# Mutations in a minibinder designed against DinB

The starting design is a helical minibinder of 63 residues that lays its first and third helices against a largely helical surface of its target, the damage-inducible protein DinB from Flavobacterium.

Target sequence: MEKTKTSEGNMERSIIYQAWLLQNRKISDLVHKLSDEDLKKDVAFGRNSGLYLLGHLIASNDLLLPLFGFGEKMYPEYEKIFLCCPDKCAQNFPAVKEVKSHWFALNEYLNLKFASINEKHWIENDKSYYQLKTMLTIVNHQCYHLGQLAFLL

Starting design: MKEYIRKIVVALILANEVPDDVRDEMLSIIDSAETDDQVKEAFDRTLAVLYDDLRKRGFFGDN

A model of the two together, with the target as the first chain:
């Protein structure tokens, strides 16, 4: 009788996390390549700006901090600005340079926190099923936005 | 558990720019679950609803 389920589950968890890491690296590479003026442009007629999309990615990744127990959001104001409604009430978009710096700071912090998670978290934590599916869903949605941002190159 | 999972569903609604009718469907599904097994099944169903919405928005009506 083979004991394959635990090993397969650990590999799946590693694959989802590795996909998230790779994707955020690709987003960081795009942010390095895009000028501040490029980010202010809409990705296509009638679509969101690059700045809005980057703010949206920051706010989305910031949700991982409380969900994984890494602490509170680093940029809680981004949720109101970039997740609740693209053109609503608060027109206080941060400066492009500030948004870029917040992406890199958040990404660095998340990378450190995920690197500190041991394998027992993925196996023994009763929340891990939901955490991993949430991460996978974020990865899928980010892939869409990564494609949108690439049009600004 | 259910309260934590509901927070995840709300986070997914926000992160994916879910329209109001899809949001209401997703919340209704999770809110109707009572047992831990029902919550797990409801969560998977909310993901299916979310992915169907994302697929439709890629094929129709975006401008």
């Amino acid at each position: 009788m083979e004991k394959t389920k635990t090993s397969e589950g650990n590999m799946e968890r590693s694959i989802i996390y590795q996909a998230w890491l790779l994707q955020n690296r690709k987003i960081s590479d795009l942010v390095h390549k895009l000028s501040d003026e490029d980010l202010k442009k809409d990705v296509a007629f009638g679509r969101n700006s690059g700045l809005y999309l980057l703010g949206h990615l920051i706010a989305s990744n910031d949700l991982l901090l409380p969900l994984f127990g890494f602490g509170e959001k680093m940029y809680p104001e981004y949720e109101k600005i970039f997740l609740c409604c693209p053109d609503k009430c608060a027109q206080n978009f941060p400066a492009v340079k500030e948004v870029k710096s917040h992406w890199f700071a958040l990404n660095e912090y998340l990378n450190l926190k995920f690197a500190s998670i041991n394998e027992k978290h993925w196996i023994e934590n009763d929340k891990s099923y939901y955490q991993l599916k949430t991460m996978l869903t974020i990865v899928n949605h980010q892939c869409y936005h990564l494609g949108q941002l690439a049009f600004l190159l | 558990m259910k309260e934590y999972i509901r927070k995840i569903v709300v986070a997914l609604i926000l992160a994916n720019e879910v329209p109001d009718d899809v949001r209401d469907e997703m919340l209704s599904i999770i809110d109707s679950a009572e047992t831990d097994d029902q919550v797990k099944e409801a969560f998977d169903r909310t993901l299916a609803v979310l992915y169907d919405d994302l697929r439709k928005r890629g094929f129709f009506g975006d401008n």

Along helix 1, the binder's Tyr4, Ile8 and Ala11 meet the target's Leu67 or Leu63, and the backbone of Ala15 hydrogen-bonds to the target's His56 and His141. Helix 3, from Lys40 to Tyr51, follows the target from Tyr129 to Asn140.

All structures and outcomes here are predicted by computer, and none has been measured. Each step makes a mutation in the template, the best design so far, and is judged against it. Only a superior variant replaces the template.

## Phe59Trp

What does Phe59Trp do in a binder loop where phenylalanine has no consistent contact with the target?

The variant is level with the template, which stays. Trp59 rests against the target's Tyr144 and hydrogen-bonds to it through its own backbone, while the binder's Asn16 loses its hold on the target's His141. The gain and loss may cancel.

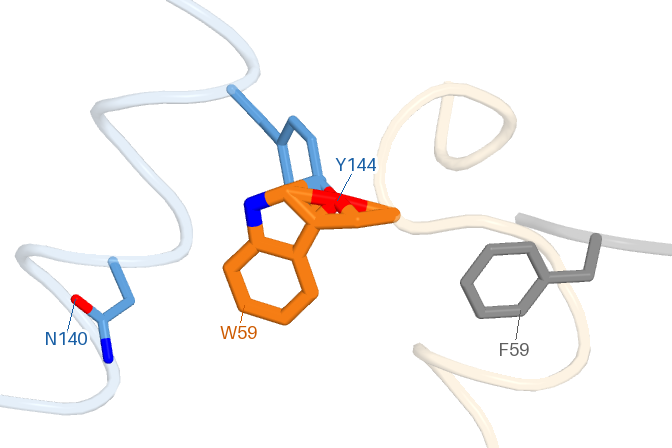
Phe59Trp near the target's Asn140 and Tyr144, with the old binder overlaid on the new pose, the old side chain gray, the new one orange and target residues blue. Each close-up shows one of several predicted models, with close polar atoms joined by dashes; some don't hold up in repeat predictions, and the text doesn't count them.

## Asp44Gln

In helix 3, Asp44 touches and hydrogen-bonds to the target's Tyr129 and forms a salt bridge with its Lys133. How does Asp44Gln fare?

It is inferior by the score, and the binder cannot be placed reliably. Glutamine can form hydrogen bonds but has no charge, so losing the salt bridge is a likely cause.

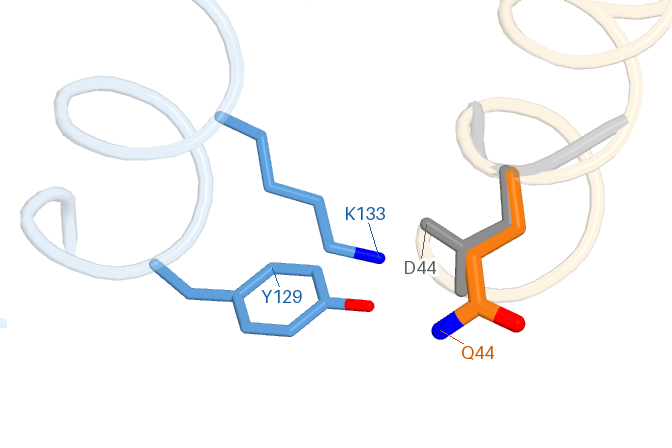
Asp44Gln overlaid on the earlier design's pose, beside the target's Tyr129 and Lys133.

## Asp62Gly

Loop residue Asp62 makes no lasting contact with DinB. What follows from Asp62Gly?

The ranking hardly moves, and Asp62 is retained. Glycine does not engage the target either, which suggests that this position lies outside the interface.

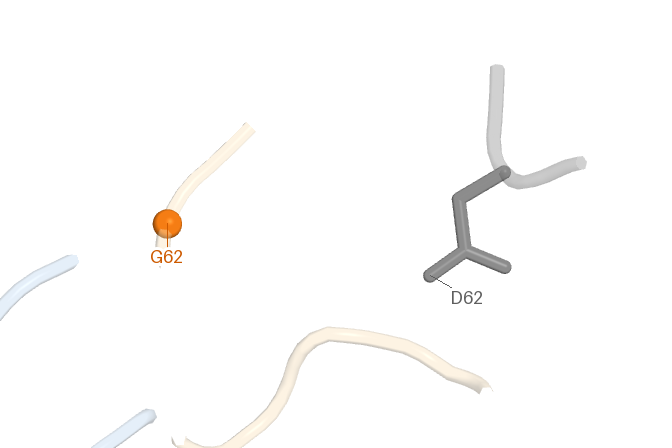
Asp62Gly with the old binder overlaid on the new pose and no target residue near enough to draw.

## Glu17Leu

How does Glu17Leu affect the loop after helix 1, where glutamate lies against the target's His56?

The two designs are comparable, so the template is unchanged. Leucine keeps the His56 contact and also reaches the target's Leu83, but this added nonpolar contact brings no evident advantage.

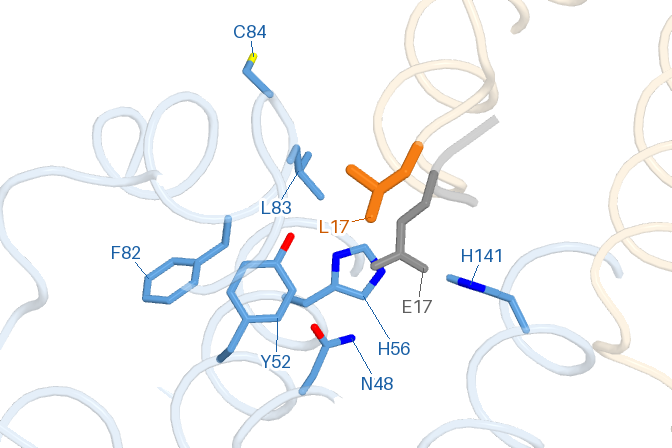
Glu17Leu among target residues including Tyr52, His56 and Leu83.

## Ala15Ile

Ala15, in helix 1, hydrogen-bonds through its backbone to the target's His56 and His141. What happens with Ala15Ile?

This variant is superior by the score and becomes the template. The backbone bonds persist, and the larger side chain nestles among the target's Ser60, Leu63, Ile138 and His141. It probably fills a partly nonpolar hollow that alanine leaves empty, outweighing the packing that the binder's Ala11 and Asn16 lose with Leu63 and His141, respectively.

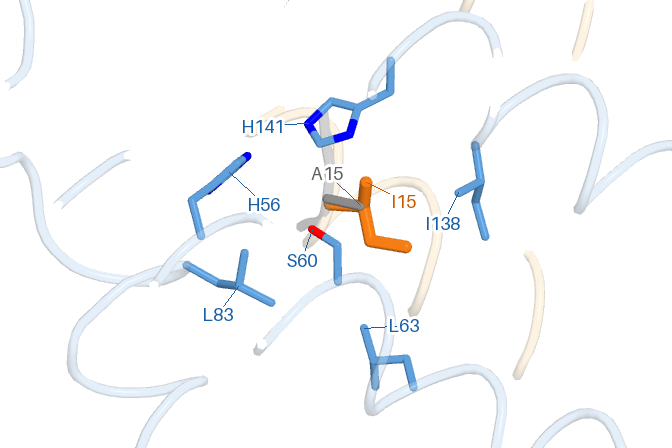
Ala15Ile with the target's His56, Ser60, Leu63, Ile138 and His141.

## Leu14Met

The neighboring Leu14 touches the target's Glu79 and Leu83. Does Leu14Met make a difference?

The result is effectively a tie, and leucine stays. Methionine meets the same target residues, so either nonpolar side chain seems to serve.

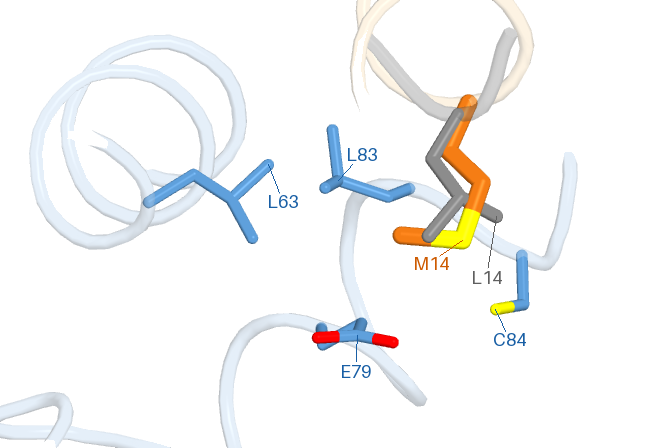
Leu14Met beside the target's Leu63, Glu79 and Leu83.

## Asp44Ile

Asp44 still bonds to the target's Tyr129 and Lys133 in this template. Where does Asp44Ile rank?

By the score it is far inferior, and its position on the target is uncertain. Isoleucine's side chain offers neither a charge nor a hydrogen bond, which probably makes it a poor partner for the lysine amine and tyrosine hydroxyl.

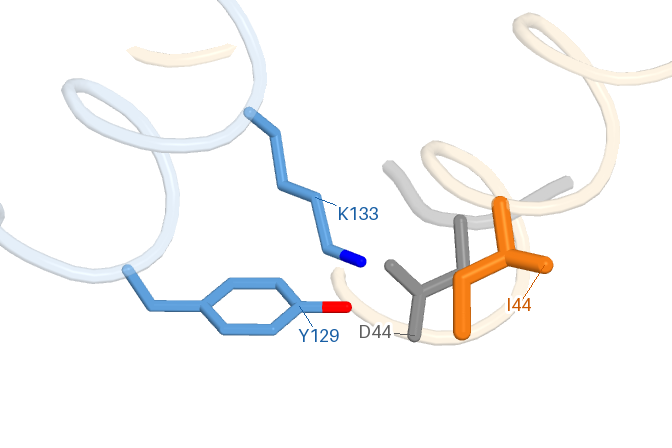
Asp44Ile with the target's Tyr129 and Lys133.

## Glu17Arg

Glu17 now hydrogen-bonds to the target's Tyr52 as well as touching its His56. What comes of reversing the charge with Glu17Arg?

The variant is on a par with the template and is not carried forward. Arginine finds other partners, bonding to the backbone of the target's Leu83 and leaning on its Pro86. With acidic, nonpolar and basic residues ranking alike, this loop position appears permissive.

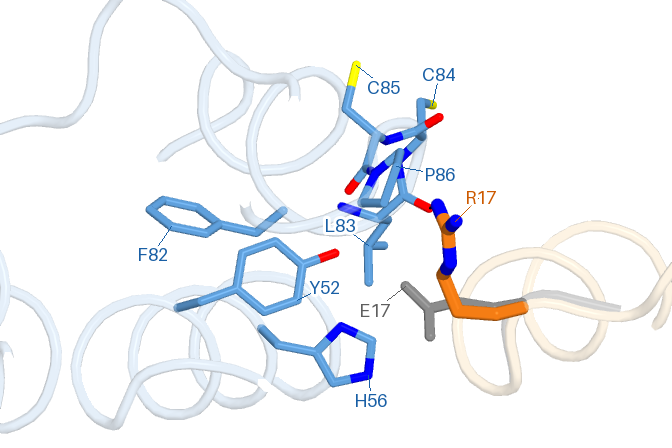
Glu17Arg near the target's Tyr52, His56, Leu83 and Pro86.

## Lys40Val

What is the effect of Lys40Val in helix 3, where lysine lies along the target's Tyr129 and Tyr130?

The mutation gives a design that is inferior by the score. Valine only grazes the tyrosines. Lysine's long hydrocarbon stem can cover aromatic rings, and valine is probably too short to do the same.

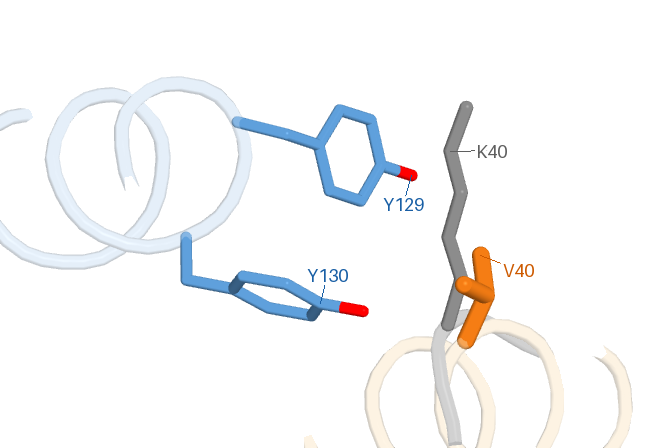
Lys40Val next to the target's Tyr129 and Tyr130.

## Ala11Val

In helix 1, Ala11 now just brushes the target's Leu63 and Leu67. How does Ala11Val compare?

It comes out about even, so alanine remains. Valine makes fuller contact with both leucines, and the contacts do not explain why this earns nothing.

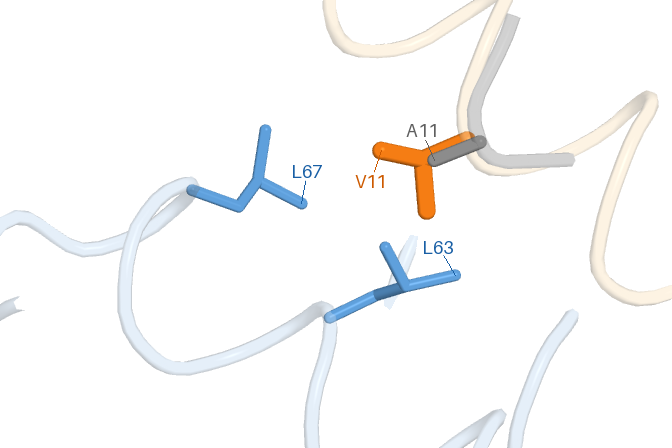
Ala11Val with the target's Leu63 and Leu67.

## Tyr4Val

Early in helix 1, Tyr4 rests on the target's Leu67 and Lys127 and hydrogen-bonds to the Leu67 backbone and to the target's Gln131. What does Tyr4Val bring?

The variant is inferior by the score. Valine keeps only a faint contact with Lys127. Elsewhere, the binder's Ile8 and Ile15 part from the target's Tyr130 and Ile138, respectively, although Ala11 settles onto the target's Leu63. Tyrosine's reach and hydroxyl probably help seat the helix.

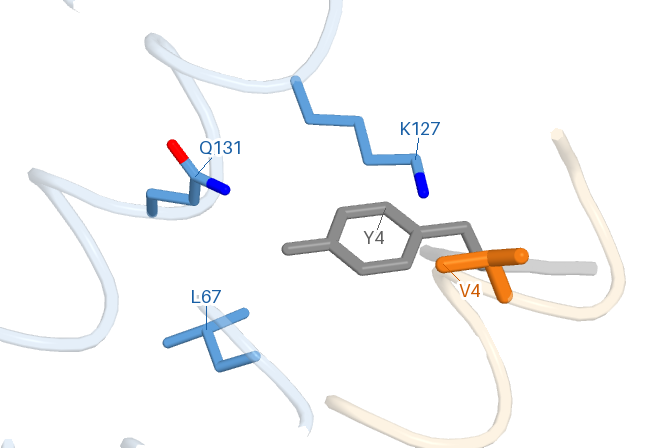
Tyr4Val among the target's Leu67, Lys127 and Gln131.

## Phe59Trp with Ile15 present

In the template carrying Ile15, loop residue Phe59 lies against the target's Tyr144. How does Phe59Trp fare in this setting?

Here it is superior by the score, and Trp59 joins Ile15 in the template. The broader ring system meets both His141 and Tyr144 of the target. Since the same mutation is neutral in the starting design, its value seems to depend on context, perhaps on the loop already lying against DinB.

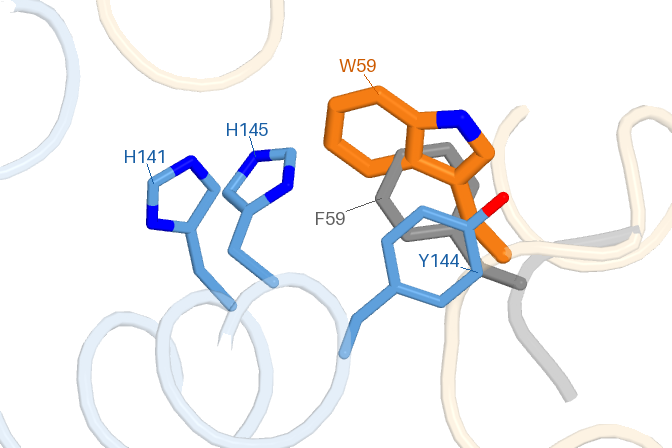
Phe59Trp beside the target's His141, Tyr144 and His145.

## Ile5Tyr

Ile5, in helix 1, sits against the target's Tyr130. What results from Ile5Tyr?

The design is far inferior by the score, and the prediction yields no dependable arrangement of the complex. There may be too little room for a long, rigid ring, though no reliable contacts are available to confirm this.

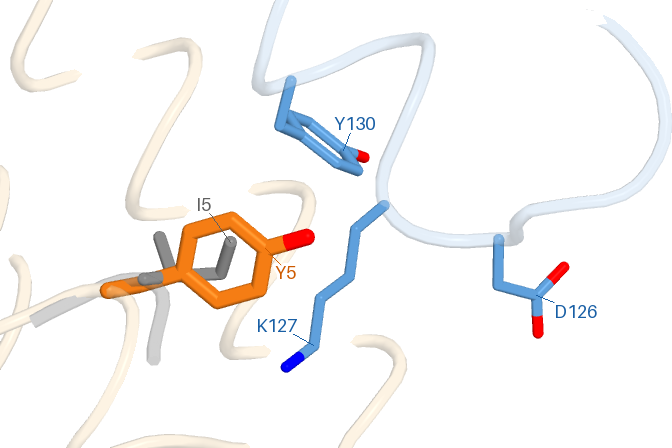
Ile5Tyr near the target's Asp126, Lys127 and Tyr130.

## Asp44Gln with Ile15 and Trp59 present

Asp44 retains its hydrogen bond to the target's Tyr129 and its salt bridge with the target's Lys133. What does Asp44Gln do to this template?

It proves far inferior by the score, again without a trustworthy placement. Both polar and nonpolar replacements rank below aspartate, which points to its negative charge as the feature that matters.

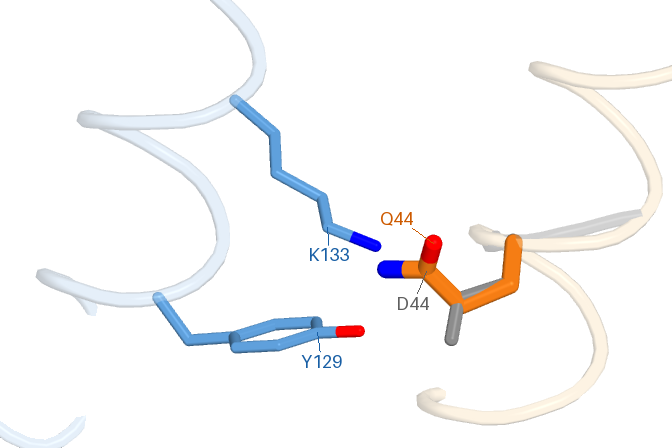
Asp44Gln superimposed on the earlier design's pose, with the target's Tyr129 and Lys133.

## Lys7Ile

Lys7, in helix 1, makes only glancing contact with the target's Leu67. How does the design respond to Lys7Ile?

By the score, the variant is far inferior. Isoleucine has no consistent contact with the target, and so small a change in contacts does not explain so large a drop.

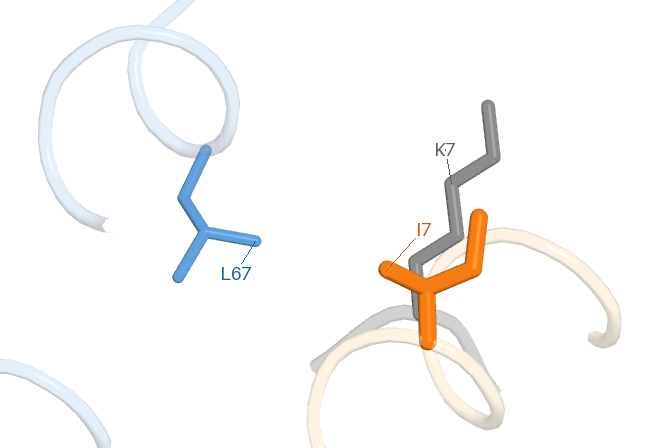
Lys7Ile beside the target's Leu67.

## Tyr51Glu

What happens with Tyr51Glu in helix 3, where tyrosine touches and hydrogen-bonds to the target's Thr137?

This design is inferior by the score. Glutamate forms no lasting contact with DinB. Being shorter and charged, it probably favors water over the surface that the ring covers.

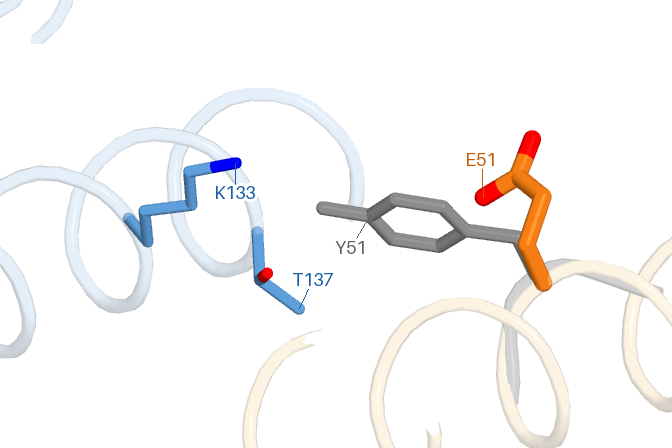
Tyr51Glu with the target's Lys133 and Thr137.

## Asn16Phe

At the end of helix 1, Asn16 now only skims the target's Thr137 and His141. Where does Asn16Phe leave the design?

It is superior by the score, so Phe16 enters the template alongside Ile15 and Trp59. The ring presses against both Thr137 and His141, while the binder's Leu12 gives up its contact with Thr137. A flat nonpolar face probably suits the threonine methyl and histidine ring better than a small amide does.

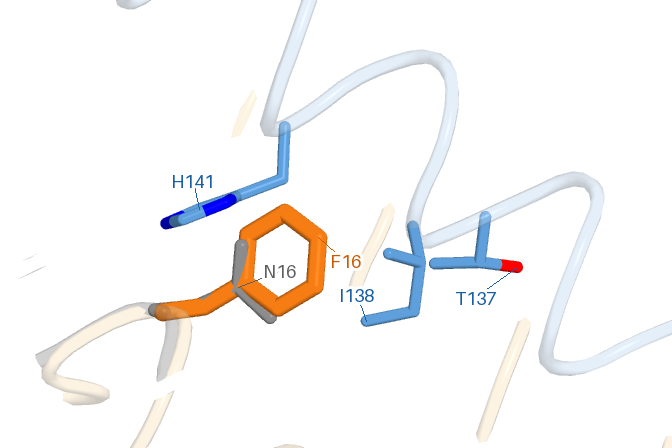
Asn16Phe near the target's Thr137, Ile138 and His141.

## Ile8Phe

Ile8, midway along helix 1, contacts the target's Thr134. What does Ile8Phe change?

The result is inferior by the score. Phenylalanine keeps Thr134 and adds the target's Leu67 and Gln131, and the binder's Ala11 and Leu12 gain contacts too. However, the binder's Tyr4 loses its packing with Leu67 and its bond to Gln131, and Met1 leaves the target's Tyr130. The ring seems to compete with Tyr4 for the same partners.

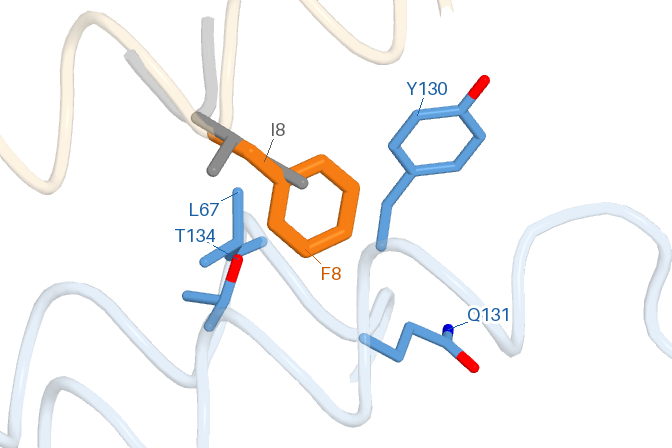
Ile8Phe among the target's Leu67, Tyr130, Gln131 and Thr134.

## Phe16Tyr

Phe16 lies against the target's Thr137 and His141. What comes of adding a hydroxyl through Phe16Tyr?

The tyrosine variant is inferior by the score, so Phe16 stays. Tyr16 touches both residues and hydrogen-bonds to their backbones, and the binder's Leu12 regains Thr137. These contacts alone do not explain the decline, though stripping water from the hydroxyl may cost more than the bonds return.

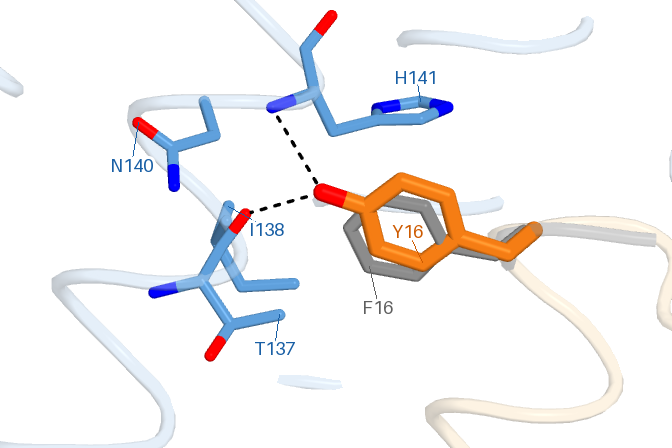
Phe16Tyr with the target's Thr137, Ile138, Asn140 and His141.

## Ala15Ile, Asn16Phe and Phe59Trp together

The best design of the series combines Ala15Ile, Asn16Phe and Phe59Trp. It is far superior to the starting design by the score, and its interface is predicted with confidence.

Final sequence: MKEYIRKIVVALILIFEVPDDVRDEMLSIIDSAETDDQVKEAFDRTLAVLYDDLRKRGWFGDN

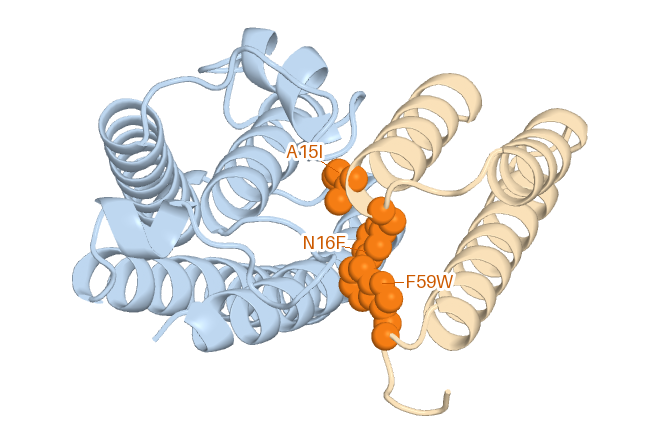
The whole final complex, with the target pale blue, the binder pale orange and the side chains changed by Ala15Ile, Asn16Phe and Phe59Trp as orange spheres.

## What does DinB want from a binder?

The predictions favor substantial nonpolar side chains around the target's His141. On the binder, that means isoleucine at 15, with its backbone bonded to the target's His56 and His141, phenylalanine rather than tyrosine at 16 and, with Ile15 present, tryptophan at 59.

Earlier in helix 1, they favor tyrosine at 4 for both packing and hydrogen bonds, and isoleucine over the aromatic residues tried at 5 and 8. Lysine is preferred to isoleucine at 7, for reasons the contacts leave open.

In helix 3, the preference is for aspartate at 44 facing the target's Lys133, a long side chain at 40 over the target's Tyr129 and Tyr130, and tyrosine at 51 reaching the target's Thr137. The binder's Phe43 and Leu47 also line this face, but no step tests them. Binder positions 11, 14, 17 and 62 tolerate the mutations tried.

The changes to avoid, according to these predictions, are removing the charge at 44, shortening the side chains at 4, 40 and 51, and adding bulk that takes over a neighbor's contacts.